Nanobody design against a Mop domain-containing protein

The target was a Mop domain-containing protein from ecological metagenomes, possibly one domain of a longer chain. The binder was a 121-residue nanobody, numbered sequentially rather than by an antibody scheme.

Target sequence: MAETTDTDGAALSARNRFIGLVTRVIRDGVMAQVELQAGPHRVVSLISAEAVDDLGLEPGVLAVAAIKATNVVIERPR

Starting nanobody: QVQLVESGGGLVQAGGSLRLSCAASGFTSSIYQMRWYRQAPGKEREWVAAINLRDGEAYYADSVKGRFTISRDNAKNTVYLQMNSLKPEDTAVYYCNVVILLSPTSFDDYWGQGTQVTVSA

Modelled complex:
């Protein structure tokens, strides 16, 4: 799968994109959990603490959740 | 011309209430979200609350949940922040922020000039 760097070329490999509001950031050592509210969906991402710093993520920031198509699982509802 | 007009700040005793308003005008695109931030002396600005103008869903920072309520009047492109049970720690300049979506993944935002809230012990 083609890698994307979250630039204008992002449509090549991360086709699922959702703008949302960061509502929580939880740091644990070198890792952080970022919670994003994208419309009705709470999206959770686990990324490096350095990435949080580089992206300026904190509660109240608008950000985009980007998910590679190969990482999306589709299930029938129960 | 785009304008954000905040109002409602002032001096209040601890335990009291204030209601802030932010009226947005001059926007040619639909406003996606309106937000409140605050900045206390010597601290970085922090997010307080947000409301989506399409569906009215509201979100709050943990420090204000249960005490503050954000609401909207879409006919006037105005949001309100009802602040109850105020504490000295809530003392700050409160800023309104408006978000316009440019695309599904990009946006512009606009800031007001701020309104001072002072909570005395």
């Amino acid at each position: 799968m083609a890698e994307t760097t979250d630039t204008d070329g992002a449509a090549l490999s991360a086709r699922n994109r959702f703008i949302g509001l960061v509502t929580r950031v939880i740091r644990d050592g070198v890792m952080a959990q970022v919670e994003l509210q994208a419309g009705p969906h709470r999206v959770v991402s686990l990324i490096s603490a350095e990435a949080v710093d580089d992206l300026g993520l904190e509660p109240g920031v608008l950000a985009v959740a980007a998910i590679k198509a190969t990482n999306v699982v589709i299930e029938r509802p129960r | 011309q785009v304008q954000l007009v905040e109002s409602g700040g002032g001096l209040v005793q601890a335990g009291g209430s204030l209601r802030l308003s932010c009226a947005a005008s001059g926007f040619t695109s639909s406003i996606y979200q309106m937000r409140w931030y605050r900045q206390a002396p010597g601290k970085e600005r922090e997010w307080v609350a947000a409301i989506n103008l399409r569906d009215g869903e509201a979100y709050y920072a943990d420090s204000v949940k249960g005490r503050f309520t954000i609401s909207r009047d879409n006919a006037k492109n105005t949001v309100y922040l009802q602040m109850n049970s105020l504490k000295p720690e809530d003392t700050a300049v409160y800023y309104c922020n408006v978000v316009i979506l440019l695309s599904p993944t990009s946006f512009d935002d606009y800031w007001g000039q701020g309104t001072q809230v002072t909570v005395s012990a």

The site on the target was mostly a strand surface, including Arg17, Ile19, Leu21, Thr23, Gln37, Gly60, Leu62 and Val64, bordered by loop residues such as Arg15, Gly39, Pro40 and Pro59.

Every structure and binding effect described here was computed, not measured. Each variant was made from the best design so far, called the template, and compared with it. Edits always refer to the binder.

Variant 1. Introducing Leu101 to Val in CDR3 gave looser predicted binding. Valine is a shorter hydrophobic residue, but neither design had a reliable placement on the target, so contacts could not explain the difference. The starting design remained the template.

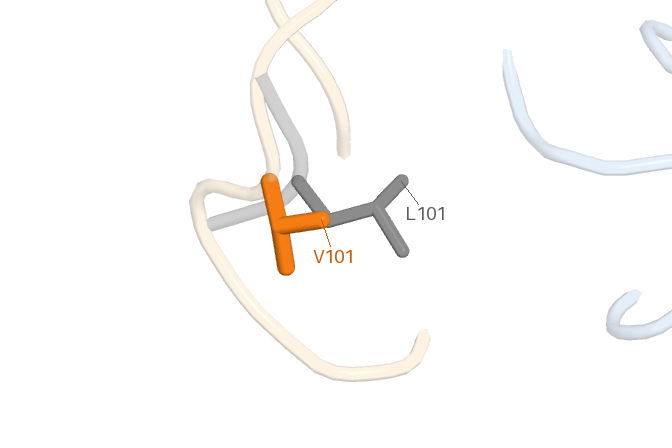
Leu101 to Val, with the old binder laid onto the new pose and no target residue near enough to draw; close-ups show old side chains in gray, new ones in orange and target residues in blue. In every panel, a dashed line is a polar contact in that particular model; the text counts only contacts that most of the models share.

Variant 2. Tyr59 to Thr in CDR2, with Pro104 to Trp in CDR3, was expected to lower affinity. The binding position stayed uncertain, so neither edit could be tied to an interaction. Both were dropped.

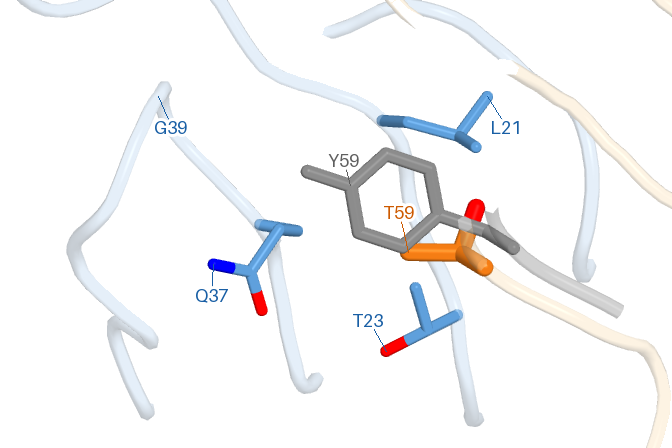
Tyr59 to Thr, with target Leu21, Thr23, Gln37 and Gly39.

Variant 3. Between the template and a variant with Asn52 to Phe in CDR2 and Phe107 to Tyr in CDR3, the better predicted binder was the variant. A credible pose emerged, with Phe52 against the target's Leu21 and Gln37, and Tyr107 against its Ile19 and Leu62. Aromatic rings plausibly suited this largely hydrophobic surface, though the comparison did not separate the edits. Both entered the template.

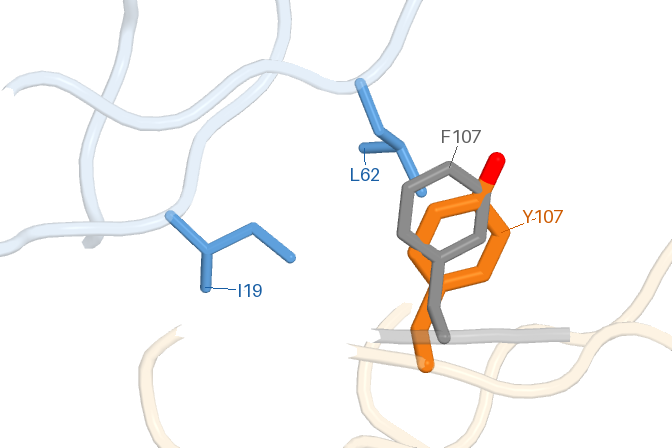
Phe107 to Tyr, with target Ile19 and Leu62.

Variant 4. Introducing Leu53 to Ile in CDR2 and Pro104 to Arg in CDR3 tightened predicted binding. Position 53 made no consistent contact either way. Pro104 had grazed the target's Ile19, and the longer arginine also brushed its Arg15 and Arg17. Such light contacts did not clearly explain the gain. Both edits were carried forward.

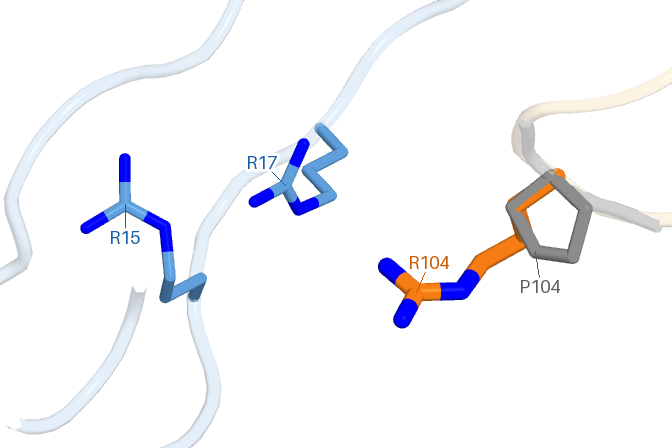
Pro104 to Arg, with target Arg15 and Arg17.

Variant 5. Gln33 to Leu in CDR1 was expected to raise affinity. Both side chains only skimmed the target's Leu21 and Leu62, but contacts formed elsewhere. Binder Tyr32 hydrogen-bonded to the backbone of target Gly39, while binder Ala50 and Phe52 settled against target Leu21 and Gly39, respectively. Removing a polar amide beside two leucines may have let the surfaces fit more closely. This variant became the template.

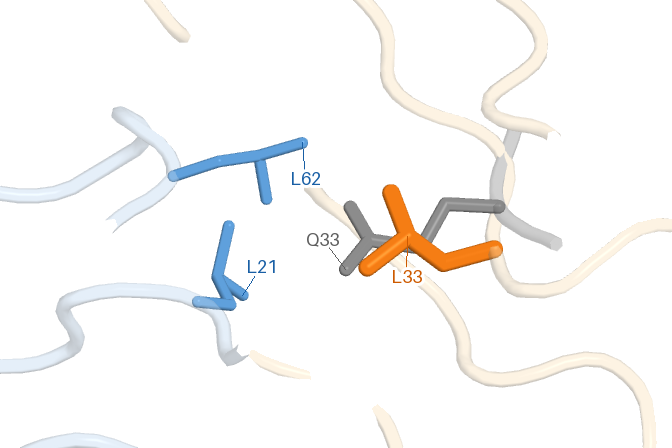
Gln33 to Leu, with target Leu21 and Leu62.

Variant 6. Of the template and the Arg35 to Phe variant in CDR1, the template was predicted to bind better and was kept. Arg35 had hydrogen-bonded to the backbone of target Gly60. Phenylalanine lay against the target's Leu21 and Leu62 instead, and binder framework residue Tyr37 also lost its bond to Gly60. The added hydrophobic contact apparently did not make up for those bonds.

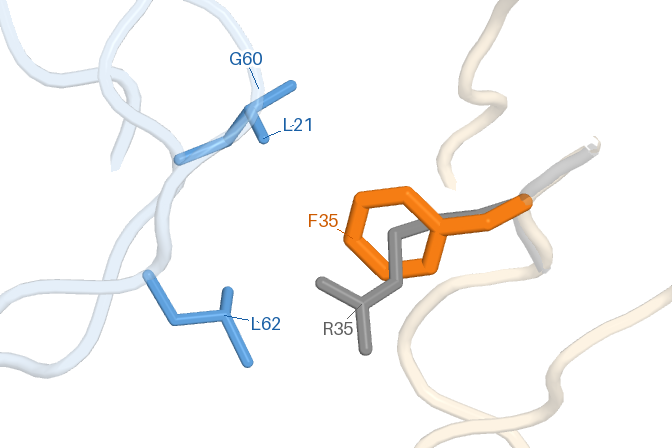
Arg35 to Phe, with the old binder laid onto the new pose beside target Leu21, Gly60 and Leu62.

Variant 7. Introducing Phe52 to Asn in CDR2 and Arg104 to Ser in CDR3 gave much looser predicted binding. Asn52 kept none of the ring's contacts with target Leu21, Gln37 and Gly39. Position 104 exchanged a hydrogen bond to the backbone of target Arg15 for a backbone-to-backbone bond with target Ile19. Binder Tyr32 lost its bonds to the target's Ile19 and Gly39 backbone, and binder Ala50 left target Leu21, although binder Leu33 now met it. Neither edit was kept.

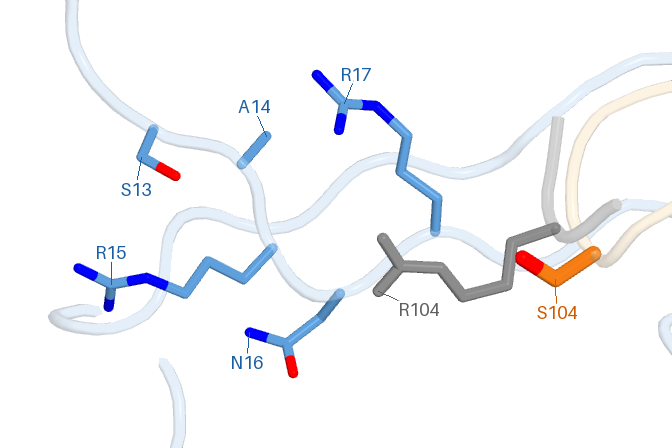
Arg104 to Ser, with target Ser13, Ala14, Arg15, Asn16 and Arg17.

Variant 8. Phe52 to Asn alone was expected to lower affinity. The small polar side chain again had no lasting contact, and the same changes followed at binder Tyr32, Leu33 and Ala50. The ring therefore seemed to support its neighbours as well as cover the target. The milder loss suggested that Ser104 had added a cost in variant 7. Phe52 stayed.

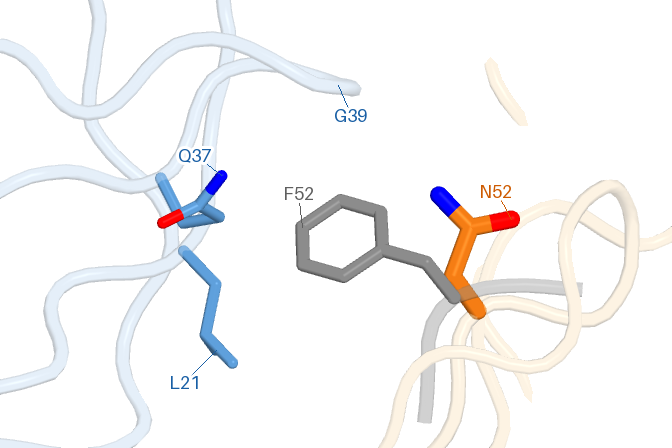
Phe52 to Asn, with target Leu21, Gln37 and Gly39.

Variant 9. Between the template and a variant with Arg35 to Lys in CDR1 and Tyr107 to Gly in CDR3, the predictions favored the template. Lysine preserved the bond to target Gly60, but Gly107 only grazed target Ile19 and Leu62, where tyrosine had rested on Leu62. Binder Tyr32 and Leu33 gained contact with target Leu62 and Leu21, respectively, while binder Tyr32 lost its bond to target Gly39 and Phe52 its contact there. Losing the ring at 107 was a plausible but unisolated cause. Both edits were dropped.

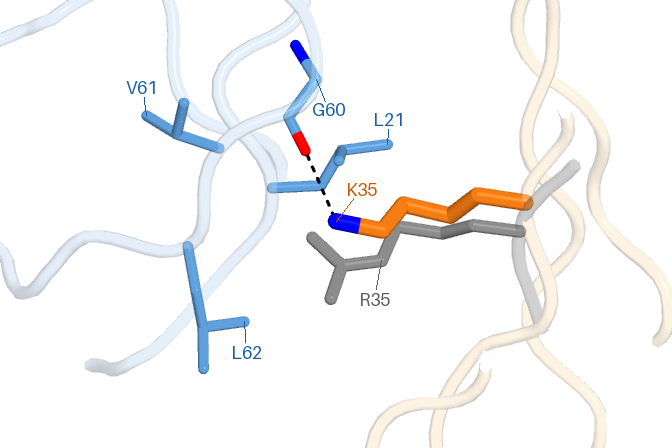
Arg35 to Lys, with target Leu21, Gly60, Val61 and Leu62.

Variant 10. Introducing Tyr107 to Leu in CDR3 left predicted binding about steady. Leucine kept the contact with target Leu62 and added Ile19, and binder Leu33 and Arg35 also met Leu62. Hydrophobic bulk seemed sufficient here, without a ring or hydroxyl. The template kept Tyr107.

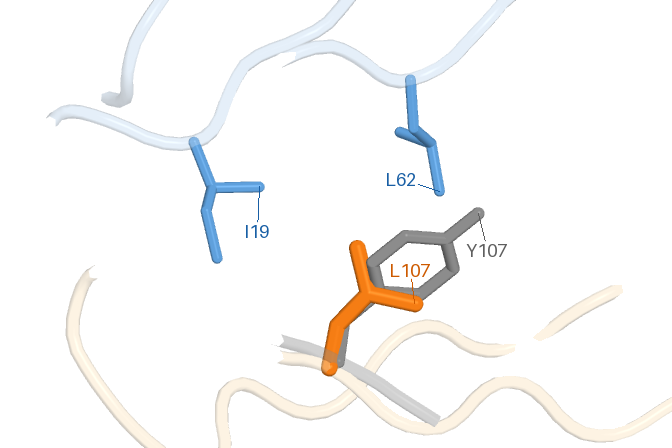
Tyr107 to Leu, with target Ile19 and Leu62.

Variant 11. Asp55 to Gly in CDR2, with Asp109 to Glu in CDR3, was expected to leave affinity about intact. Only a faint contact between Asp55 and target Pro40 disappeared, and binder Arg35 gained one with target Leu62. Position 109 had no regular partner with either acid. Both positions appeared peripheral, and the template was unchanged.

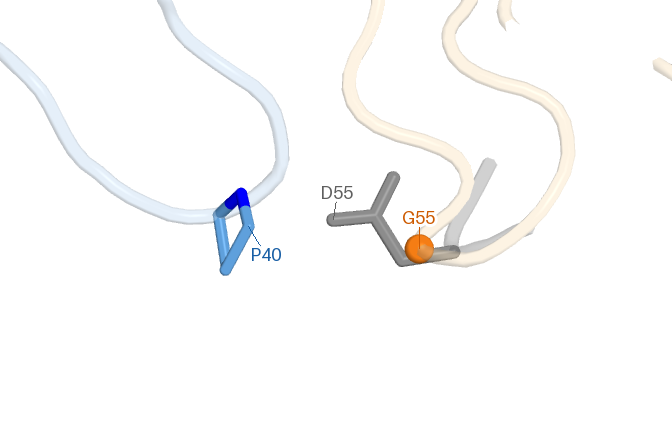
Asp55 to Gly, with target Pro40.

Variant 12. Of the template and a variant restoring two starting residues, Phe52 to Asn and Arg104 to Pro, the better predicted binder was the template. Proline lost the bond to target Arg15 and only brushed target Ile19. The other changes matched variant 8, so losing Phe52 could have accounted for the decline. Neither edit was kept.

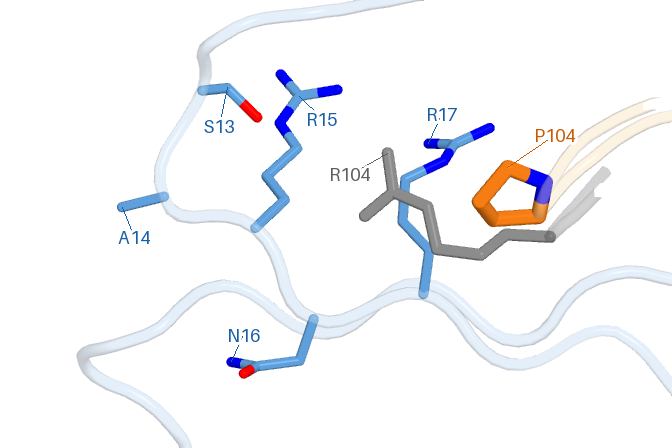
Arg104 to Pro, with target Ser13, Ala14, Arg15, Asn16 and Arg17.

Variant 13. Introducing Phe52 to Leu in CDR2 greatly loosened predicted binding. Leucine lost target Leu21 and only skimmed Gln37 and Gly39. Binder Leu33 met Leu21, but binder Tyr32 lost its bond to target Ile19. Hydrophobicity alone seemed insufficient without the broad, flat ring, though the contacts did not explain why leucine fared worse than asparagine. Phe52 was retained.

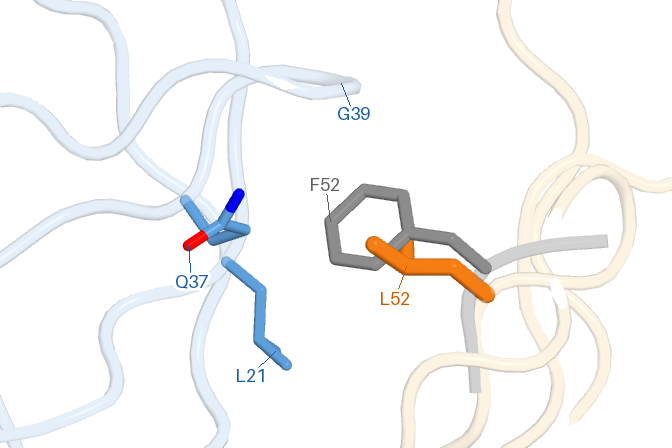
Phe52 to Leu, with target Leu21, Gln37 and Gly39.

Variant 14. Thr105 to Glu in CDR3 was expected to leave affinity roughly unchanged. Glutamate kept threonine's contacts with target Arg17 and Val64 and added a salt bridge to Arg17, while binder Arg35 met target Leu62. The cost of taking water away from the charges may have offset their attraction. The edit was not adopted.

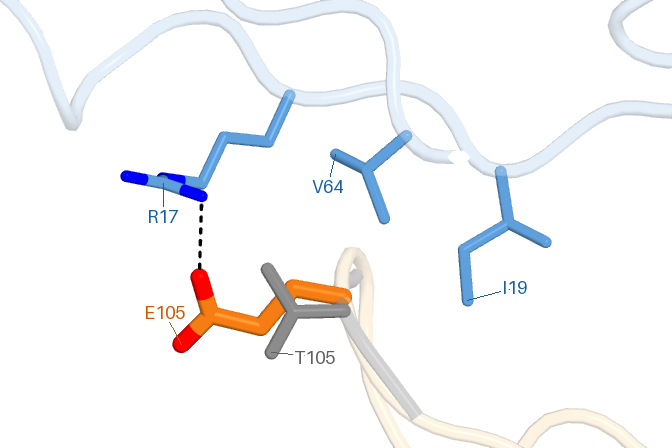
Thr105 to Glu, with target Arg17, Ile19 and Val64.

Variant 15. Between the template and a variant with Phe52 to Met in CDR2 and Tyr107 to Gln in CDR3, the template was by far the better predicted binder. The variant could not be reliably placed. Flexible side chains, one of them polar, had replaced the rings covering target Leu21 and Leu62, but their separate effects were unknown. Both edits were dropped.

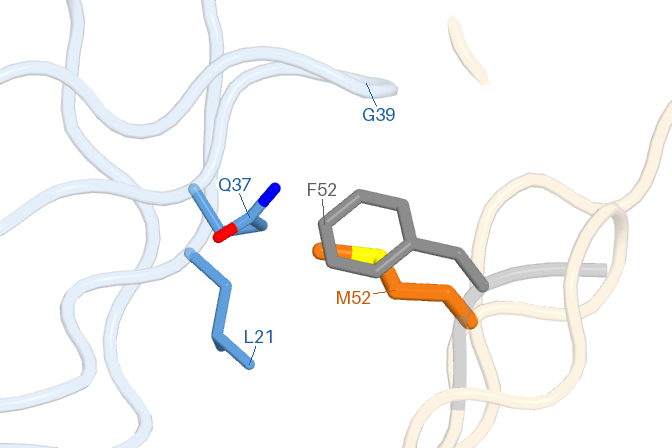
Phe52 to Met, with target Leu21, Gln37 and Gly39.

Variant 16. Introducing Phe52 to Asn in CDR2 and Arg104 to Gly in CDR3 gave looser predicted binding. Neither new residue held a contact. The losses of variant 8 recurred and the bond to target Arg15 vanished, although binder Thr105 gained contact with target Ile19. Glycine, like proline, showed no clear cost beyond that of Asn52. The template stood.

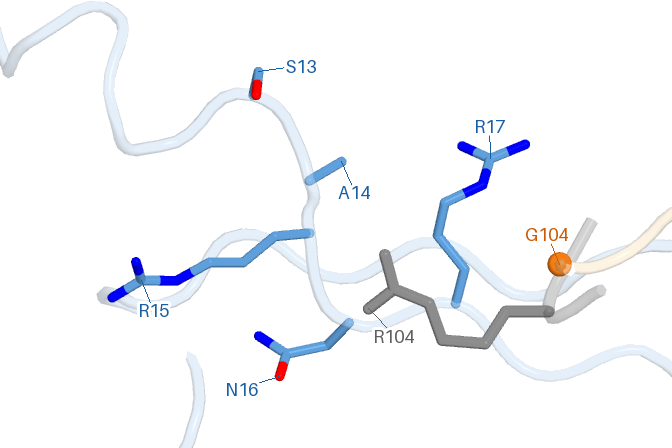
Arg104 to Gly, with target Ser13, Ala14, Arg15, Asn16 and Arg17.

Variant 17. Tyr32 to His with Arg35 to Tyr, both in CDR1, was expected to lower affinity sharply. No dependable pose remained. The original residues had hydrogen-bonded to the target backbone, Tyr32 at Ile19 and Gly39, and Arg35 at Gly60. The replacements may have lacked the reach or geometry for these bonds, but neither was tested alone. Both were discarded.

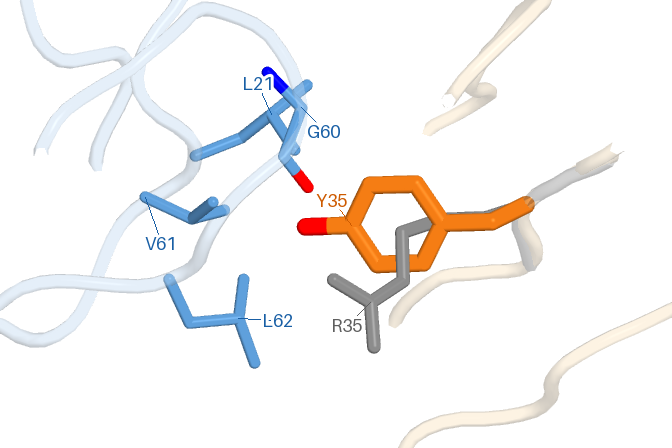
Arg35 to Tyr, with the variant laid onto the earlier pose beside target Leu21, Gly60, Val61 and Leu62.

The best design overall was variant 5, carrying Gln33 to Leu, Asn52 to Phe, Leu53 to Ile, Pro104 to Arg and Phe107 to Tyr. It was predicted to bind far better than the start, with moderate confidence in its interface.

Final nanobody: QVQLVESGGGLVQAGGSLRLSCAASGFTSSIYLMRWYRQAPGKEREWVAAIFIRDGEAYYADSVKGRFTISRDNAKNTVYLQMNSLKPEDTAVYYCNVVILLSRTSYDDYWGQGTQVTVSA

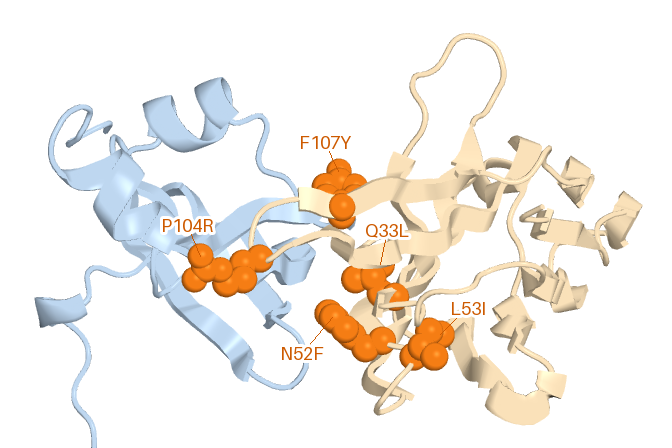
The final complex, with the target in pale blue, the binder in pale orange and side chains differing from the start as orange spheres.

Overall, the predictions favored covering the target's Ile19, Leu21 and Leu62 with hydrophobic side chains while hydrogen-bonding to the nearby backbone. In the binder, they favored phenylalanine at 52, leucine over glutamine at 33, and a bulky residue such as tyrosine or leucine at 107. Binder Ala50 and Tyr59 added cover over target Leu21, Val99 over Leu62, Leu101 over Ile19, and Trp47 over Pro59 and Gly60. Binder Tyr32, Arg35, Tyr37 and Arg104 supplied the bonds to the target backbone, though their individual importance was less certain.

The predictions disfavored asparagine or leucine at binder position 52 and phenylalanine at 35, and the paired edits cautioned against glycine or glutamine at 107 and serine at 104. The edits at 55 and 109 and a salt bridge from 105 brought no clear predicted benefit.